# A nanobody against the CitA PAS domain

The target is the cytoplasmic PAS domain of CitA from Geobacillus thermodenitrificans.

Target sequence: GSPEEIGLLYQEKQAILEAIREGIVAINQEGTITMVNQTALKLLGYDNERNVLGTPILQLIPHSRLPEVIRTGQAEYDDEMVLGGETVIADRIPIKNKQGRVIGAVSTFRNK

Starting nanobody, numbered sequentially like the target: EVQLQASGGGLVQPGGSLRLSCAASGIIISDAIMSWYRQAPGKQREVVATITRKGASYYQDSVEGRFTISRDMAKNTVYLQMNSLKPEDTAVYFCNALVFRGGPKNYWGQGTQVTVSS

Here is the predicted structure of the unmutated complex.
């Protein structure tokens, strides 16, 4: 499918995840943000998802490990990191196509 | 019209310090995400530090604890204090402002050379 179709599928799934109050950020292979929810926006200090969609993740979070997850294809769970002056617990999951190739990655952020 | 003027680069010995400055006009820096990028010979441009509109600072792992991004609102200027400099920090450093009027838009300053001789 097109990038727009893939983005819509992630938004549908992300609506469910917003109900559980975790922060969510997703990137494509180029490291560009394709999805973000309101909880993640607040942790990063932003008001509106339109402010960050299309922006390289490393510009906003220079210590993000999402590009590493794309490179290795290996998920990371229960990793402590600092966002917005707070310690959060991050999970990072590669997004793979039908052939098993990594096409992106998603991170979730929750309070300790 | 947004303009960013970066300065403060130079030649320094390992372990030394430099302070880069980025004077902005045409924007108020608290309305933008301000970043310092660097590009070493043969490498891709990379972000080393970012300060958000609300003042939270984030750093690339390789500079965490050595570099500090800060702002002076009265001078509309962003700084990068670079301490404990290493030869690996040698690069052209660029100031960037990300502004969200009508969608995200990046403004770039001219580069300033930092050379750490070994």
């Amino acid at each position: 499918g097109s990038p727009e179709e893939i983005g819509l599928l992630y938004q549908e799934k992300q609506a469910i995840l917003e109900a559980i109050r975790e922060g969510i950020v997703a990137i494509n292979q180029e490291g560009t943000i394709t999805m973000v929810n309101q909880t993640a926006l607040k942790l990063l200090g932003y008001d509106n998802e339109r402010n960050v969609l299309g922006t390289p993740i490393l510009q906003l979070i220079p210590h993000s490990r999402l590009p590493e997850v794309i490179r290795t294809g290996q998920a990371e769970y229960d990793d402590e990191m600092v966002l917005g002056g707070e310690t959060v617990i991050a999970d990072r999951i590669p997004i793979k196509n039908k052939q098993g190739r990594v096409i992106g990655a998603v991170s979730t952020f929750r309070n300790k | 019209e947004v303009q960013l003027q970066a300065s403060g680069g130079g030649l320094v010995q390992p372990g030394g310090s430099l302070r880069l400055s980025c004077a902005a006009s045409g924007i108020i820096i608290s309305d933008a995400i301000m970043s310092w990028y660097r590009q070493a010979p043969g490498k891709q441009r990379e972000v080393v530090a970012t300060i958000t509109r609300k003042g939270a600072s984030y750093y690339q792992d390789s500079v965490e604890g050595r570099f500090t991004i800060s702002r002076d609102m009265a001078k509309n200027t962003v700084y990068l204090q670079m301490n404990s400099l290493k030869p690996e920090d040698t690069a052209v450093y660029f100031c960037n402002a990300l502004v969200f009027r009508g969608g995200p838009k990046n403004y770039w300053g001219q580069g300033t050379q930092v050379t750490v001789s070994s």

All structures and effects on binding described here are computed predictions, not measurements.

## CDR2 and CDR3 at the target's Q59, D47 and N51

Round 1 changes the starting nanobody, the first parent, by Y to N at position 59, N to H at 96 and L to V at 98. With these substitutions, binding would probably be severely compromised. In the parent, N96 of CDR3 hydrogen-bonds to the target's Q59, while the other two residues only graze the target. The variant has no reliable pose, so a disturbed amide pairing is only a possible cause.

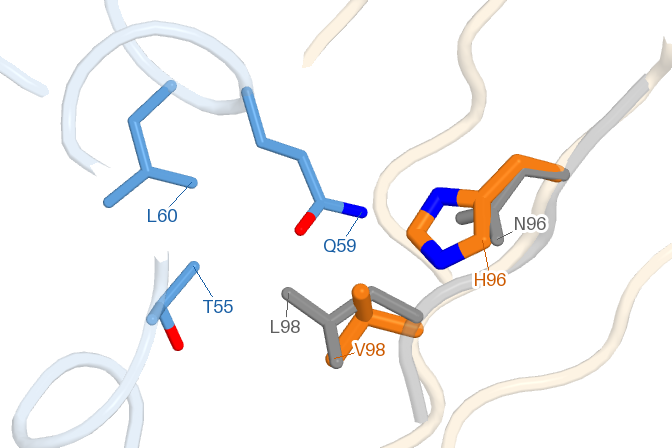
L to V at 98 and N to H at 96, overlaid on the parent's pose near target T55, Q59 and L60, with old side chains gray, new ones orange and target residues blue. These views use one predicted model apiece and draw its polar contacts as dashes; the discussion ignores those that don't recur across predictions.

Round 2 makes T to I at position 52, R to Y at 53 and F to Y at 100. The complex appears far less stable than the parent's, and cannot be placed with confidence. The binder's T52 rests on target Y46, its R53 forms a salt bridge with target D47, and its F100 lies against target N51. Tyrosine cannot replace the charge pair, but all three contacts are altered together.

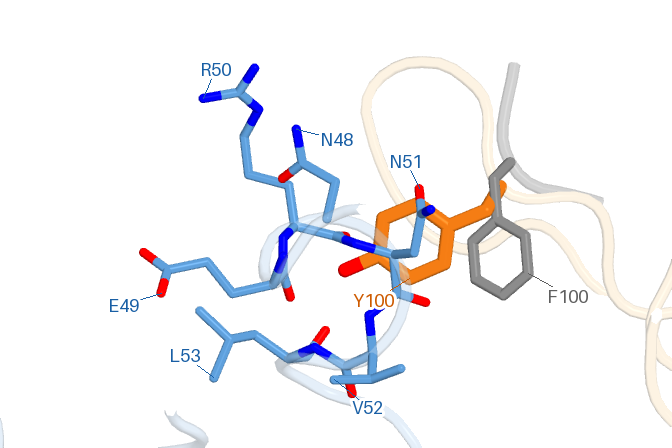
F to Y at 100, overlaid on the parent's pose beside target N48 through L53.

In round 3, S to T at position 35, K to A at 54 and F to V at 100 are likely a major setback. Alanine removes the binder's other salt bridge to target D47, valine offers target N51 less surface, and threonine adds a branch near target Q59. No dependable pose emerges to separate these effects.

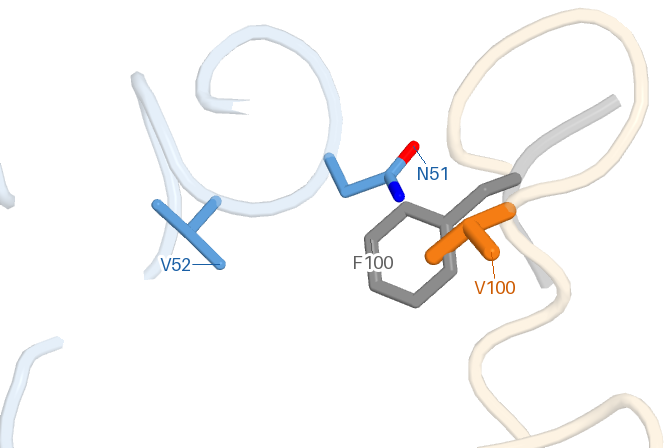
F to V at 100, overlaid on the parent's pose near target N51 and V52.

Round 4 makes F to Q at position 100 and G to N at 103, both in CDR3. This variant is predicted to bind better than the parent, and takes its place. Glutamine keeps the packing on target N51 and adds hydrogen bonds to the backbone of target R50 and N51, which a phenyl ring cannot make. The binder's Y58 also gains packing on target G84. The new hydrogen bonds plausibly help, although N103, with no steady target contact, may contribute through loop shape.

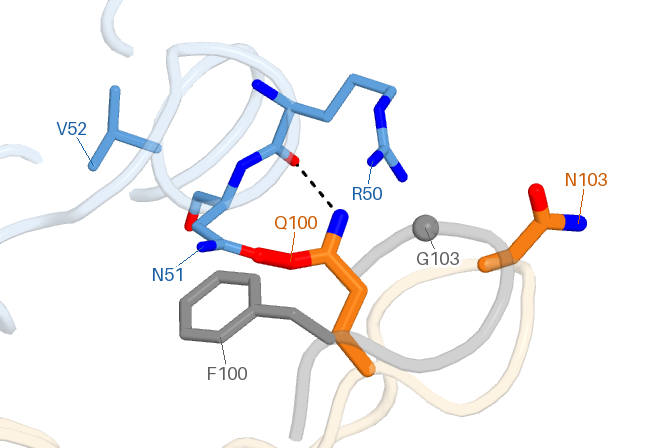
F to Q at 100 and G to N at 103, with target R50, N51 and V52.

## The binder's face from Y46 to G84 of the target

Round 5 rewrites CDR2 with R to L at position 53, K to Y at 54, A to I at 56 and Y to F at 58. The mutant looks like a long step backward, despite fresh contacts. Its L53 touches target Y46, its Y54 lies on target G45 and Y46 and hydrogen-bonds to D47, and its I56 reaches target G84. However, the salt bridge from 53 disappears, and the binder's I33 leaves target L60. F58 preserves the ring's packing but lacks the hydroxyl, and the hydrogen bonds to the backbone of target L44 and G84 are gone. Added hydrophobic contact apparently fails to repay these losses.

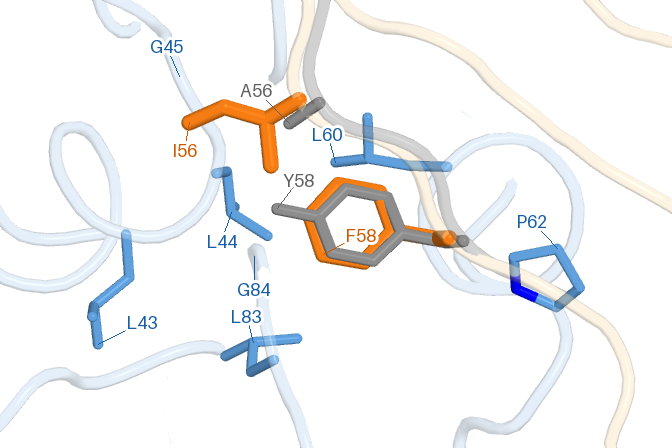
Y to F at 58 and A to I at 56, with target residues including L44, P62, L83 and G84.

Round 6 combines S to D at position 35, T to Y at 50, Q to D at 100 and N to H at 106. The variant is expected to bind much worse than the parent, and has no credible pose. The parent's T50 hydrogen-bonds to the backbone of target Q59 and packs against Q59 and P62, while its N106 also hydrogen-bonds to Q59. A large ring and a nearby charge may crowd this site, and aspartate at 100 cannot donate hydrogen bonds as glutamine does.

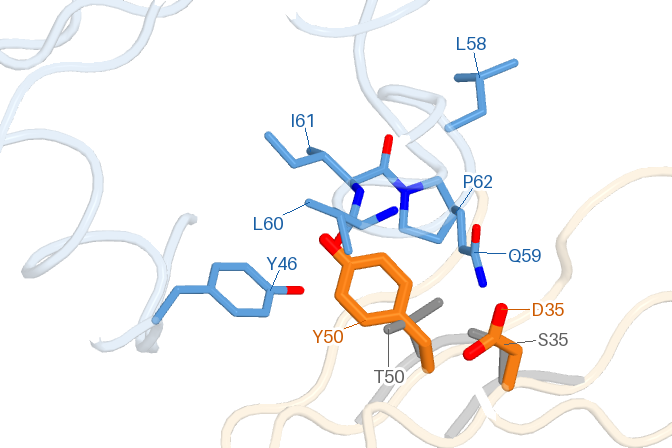
T to Y at 50 and S to D at 35, overlaid on the parent's pose near target Y46 and L58 through P62.

Round 7 makes I to L at position 33 and Q to F at 100. Binding would probably suffer badly. The parent's I33, in CDR1, rests on target Y46 and L60, and leucine shifts its branch point. Phenylalanine gives up the backbone hydrogen bonds at target R50 and N51. Modest as these changes seem, the variant finds no settled pose.

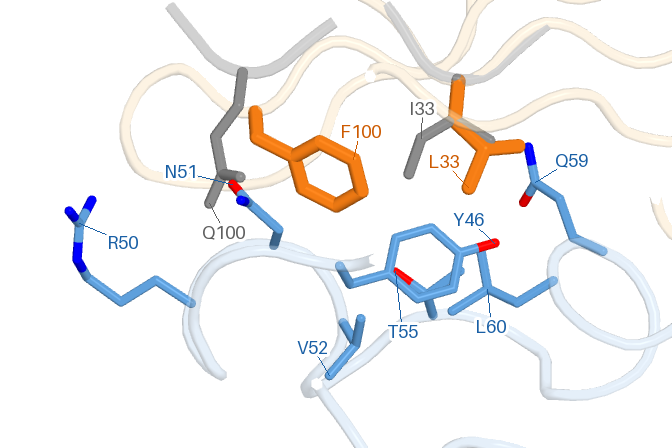
Q to F at 100 and I to L at 33, overlaid on the parent's pose with target Y46, R50, N51 and L60.

Carrying S to D at position 35 and Y to R at 58, the round 8 complex appears much less stable than the parent's. The binder's Y58 spreads over target L44, P62, H63, L83 and G84, a largely nonpolar patch that probably suits a ring better than a flexible cation. With no trustworthy pose, the aspartate near target Q59 remains equally suspect.

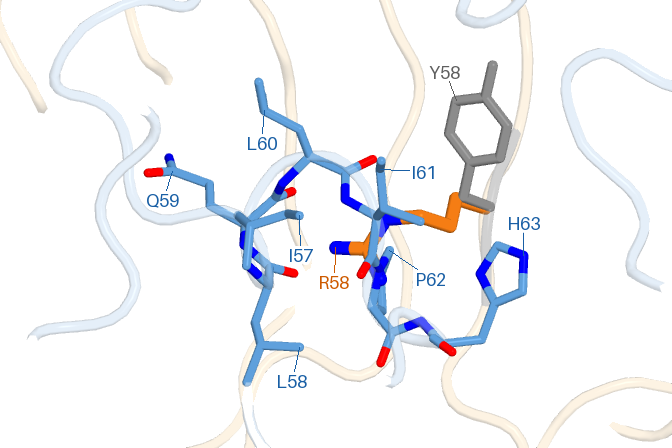
Y to R at 58, overlaid on the parent's pose along target I57 through H63.

In round 9, T to N at position 50, T to W at 52, A to K at 56 and L to N at 98 are likely a serious setback. The parent's threonines sit against target Q59, P62 and Y46, whereas its other two residues make only glancing contact. Tryptophan may be too bulky beside Y46, but the pose is too uncertain to tell.

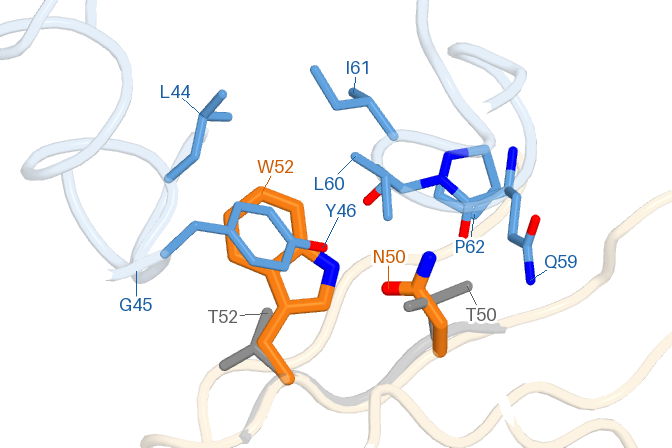
T to W at 52 and T to N at 50, overlaid on the parent's pose near target Y46, Q59 and P62.

Round 10 makes Y to R at position 58 and Q to R at 100. The variant is predicted to bind far worse than the parent, without a convincing pose. It loses the ring on target P62 and L83, and brings a positive charge near target R50. Arginine at 58 has now fared poorly with two different companions, which suggests a mismatch without isolating it.

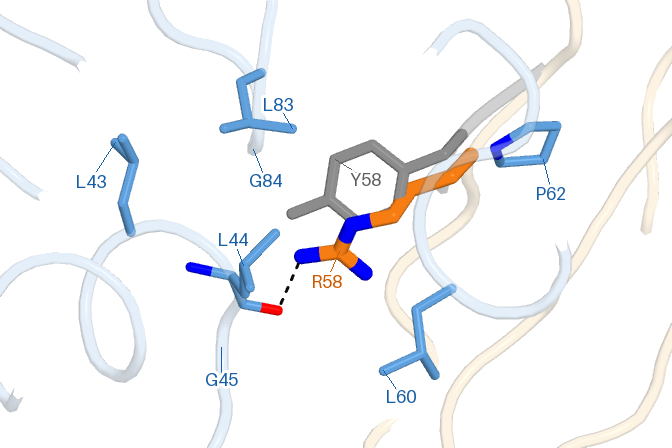
Y to R at 58, with target residues including L44, P62, L83 and G84.

The round 11 mutant, with I to Y at position 33, A to W at 56 and N to Q at 96, looks like a large step backward. Every side chain grows, respectively beside target Y46 and L60, L44, and Q59. Even glutamine, which keeps the amide, may overshoot its hydrogen-bond partner. Crowding is only an inference, since no pose is well supported.

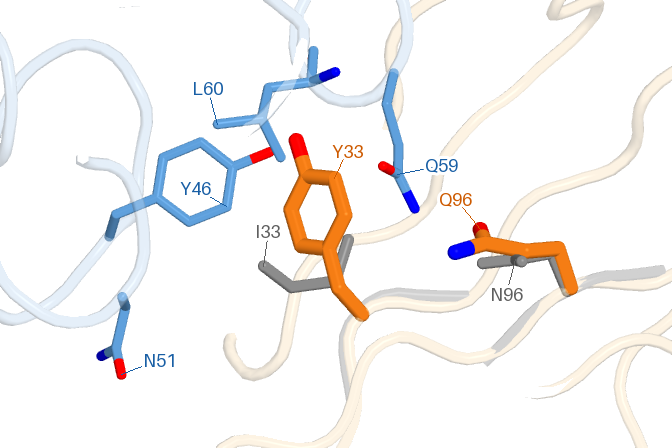
I to Y at 33 and N to Q at 96, overlaid on the parent's pose with target Y46, N51, Q59 and L60.

## CDR2 around the target's Y46

Round 12 makes R to Y at position 53 and L to M at 98. The variant is expected to bind much worse than the parent. Tyrosine forfeits the salt bridge to target D47, and methionine replaces a leucine that merely brushes target T55 and Q59. Lacking a reliable pose, the contacts cannot distinguish lost charge from an awkward fit.

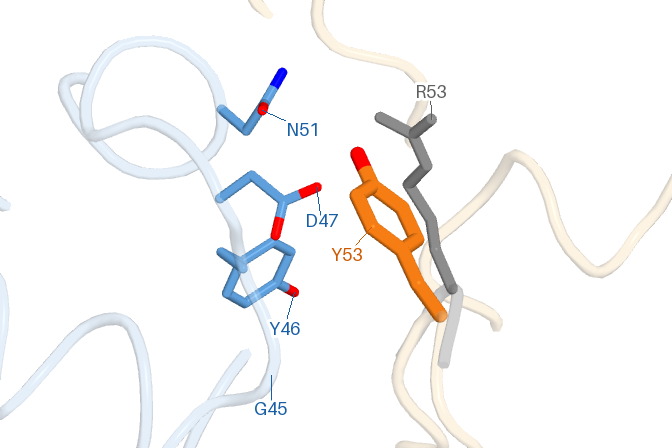
R to Y at 53, with target G45, Y46, D47 and N51.

Round 13 makes I to L at position 33, T to H at 52 and Q to F at 100. Binding would probably improve, and this variant becomes the parent. Where threonine only leaned on target Y46, histidine packs on Y46 and L60 and hydrogen-bonds to Y46 and the L60 backbone. The binder's L33 shifts to target Q59 and L60, and its F100 covers target Y46 and N51 in place of glutamine's hydrogen bonds.

Round 7 differs only in lacking the histidine, so H52 earns the credit in this background, presumably because its ring both packs and hydrogen-bonds. The gain comes even though the binder's R53 loses its salt bridge and its Y58 stops packing on target G84.

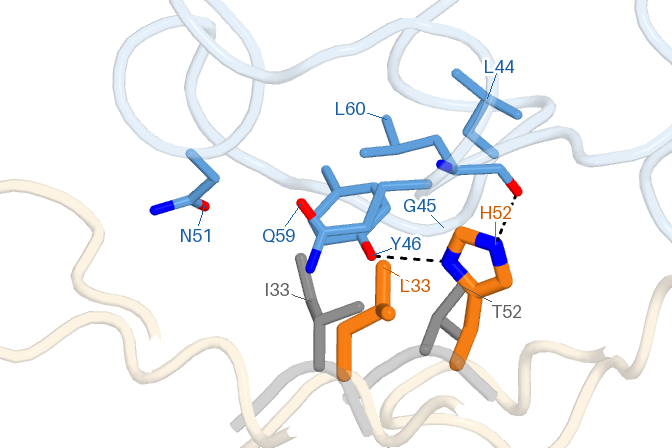
T to H at 52 and I to L at 33, with target residues including Y46, Q59 and L60.

With H to K at position 52 and R to I at 53, the round 14 complex appears far less stable than the parent's and has no clear pose. Lysine probably cannot reproduce the ring's fit against target Y46 and L60. Isoleucine also removes the hydrogen bond that the binder's R53 now makes to target N51.

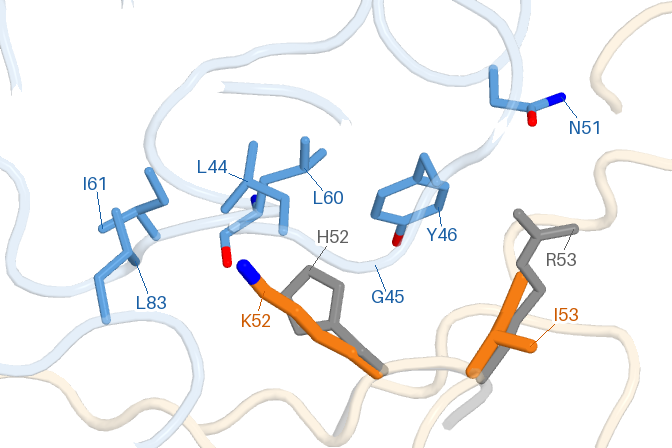
H to K at 52 and R to I at 53, overlaid on the parent's pose near target Y46, N51 and L60.

In round 15, I to A at position 28, I to V at 29, R to P at 53 and S to A at 57 are likely an improvement, and all carry forward into a new parent. Proline keeps the packing on target Y46 but drops the hydrogen bond to N51. The other positions have no lasting target contact before or after. The contacts do not explain the gain; a stiffer CDR2 is one possibility.

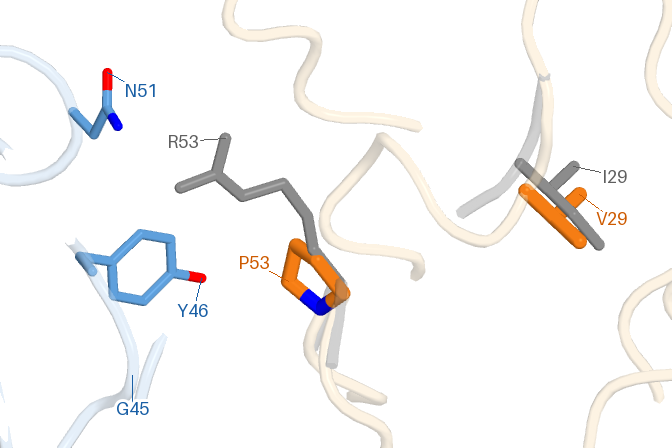
R to P at 53 and I to V at 29, with target G45, Y46 and N51.

## Binder positions 58 and 96

Round 16 makes P to L at position 53, Y to R at 58, N to F at 96 and F to W at 100. The variant is predicted to bind far worse than the parent, and in a different pose. Its R58 sits at target R50 and N51 instead of P62, H63 and L83, and its W100 moves to target Y10 and T34. The binder's L53 has no steady contact, and its F96 makes no hydrogen bond to target Q59. Removing several anchors together seems to release the original arrangement.

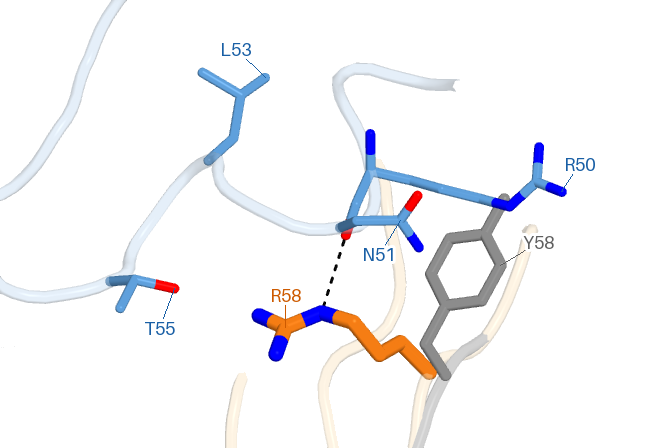
Y to R at 58, with the parent overlaid on the new pose near target R50, N51, L53 and T55.

The round 17 mutant carries P to R at position 53, Y to L at 58, Y to A at 59 and N to L at 96, and looks like a big step backward. Its R53 still touches target Y46, and position 59 stays marginal. Leucine at 58 keeps target P62 and H63 but loses L83 and the G84 backbone hydrogen bond. Leucine at 96 cannot hydrogen-bond to target Q59, and the binder's L33 and L98 also withdraw from that residue. New packing of the binder's Q60 on target P62 apparently does not compensate.

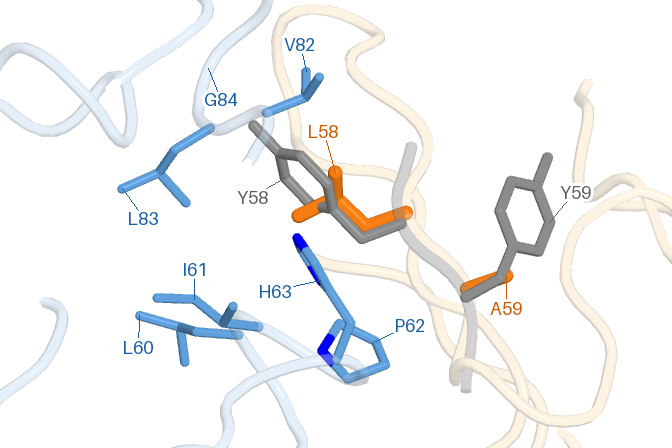
Y to L at 58 and Y to A at 59, with target residues including P62, H63, L83 and G84.

## What the target wants from a binder

The best design comes from round 15, with a confidently modelled interface and far better predicted binding than the start.

Its sequence: EVQLQASGGGLVQPGGSLRLSCAASGIAVSDALMSWYRQAPGKQREVVATIHPKGAAYYQDSVEGRFTISRDMAKNTVYLQMNSLKPEDTAVYFCNALVFRGNPKNYWGQGTQVTVSS

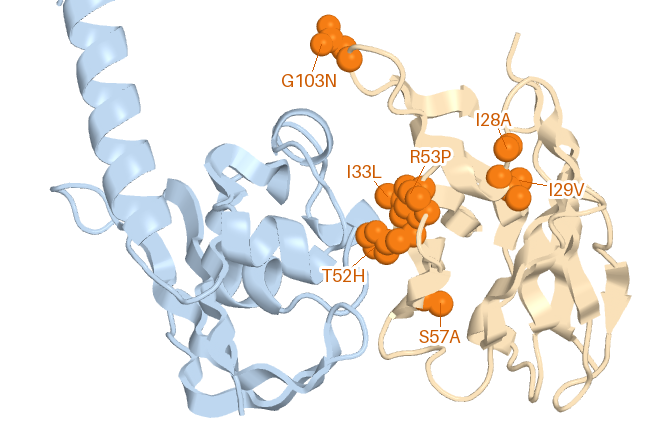
The final complex, with the target pale blue, the binder pale orange and side chains that differ from the start as orange spheres.

The predictions favor a binder that surrounds the target's helical Q59 with compact polar groups: N96 and N106 for hydrogen bonds, and T50 for its backbone. The binder's L33 and L98 pack alongside, and framework V47 covers target L58 and P62.

At target Y46 and L60, they favor histidine at 52, the best-supported single substitution, with P53 and F100 also lying against Y46. Glutamine serves at 100 in an earlier background, so that choice depends on its neighbors. The binder's N103 ends up hydrogen-bonded to target R50, while the salt bridges to target D47 prove dispensable.

At target P62, H63 and L83, they favor tyrosine at 58, which combines broad packing with a hydrogen bond to the G84 backbone. They disfavor replacing that tyrosine, adding bulk or charge around target Q59, and trading hydrogen bonds for hydrophobic contact alone. These cautions all rest on substitutions made in groups, so they apply more firmly to regions than to single residues.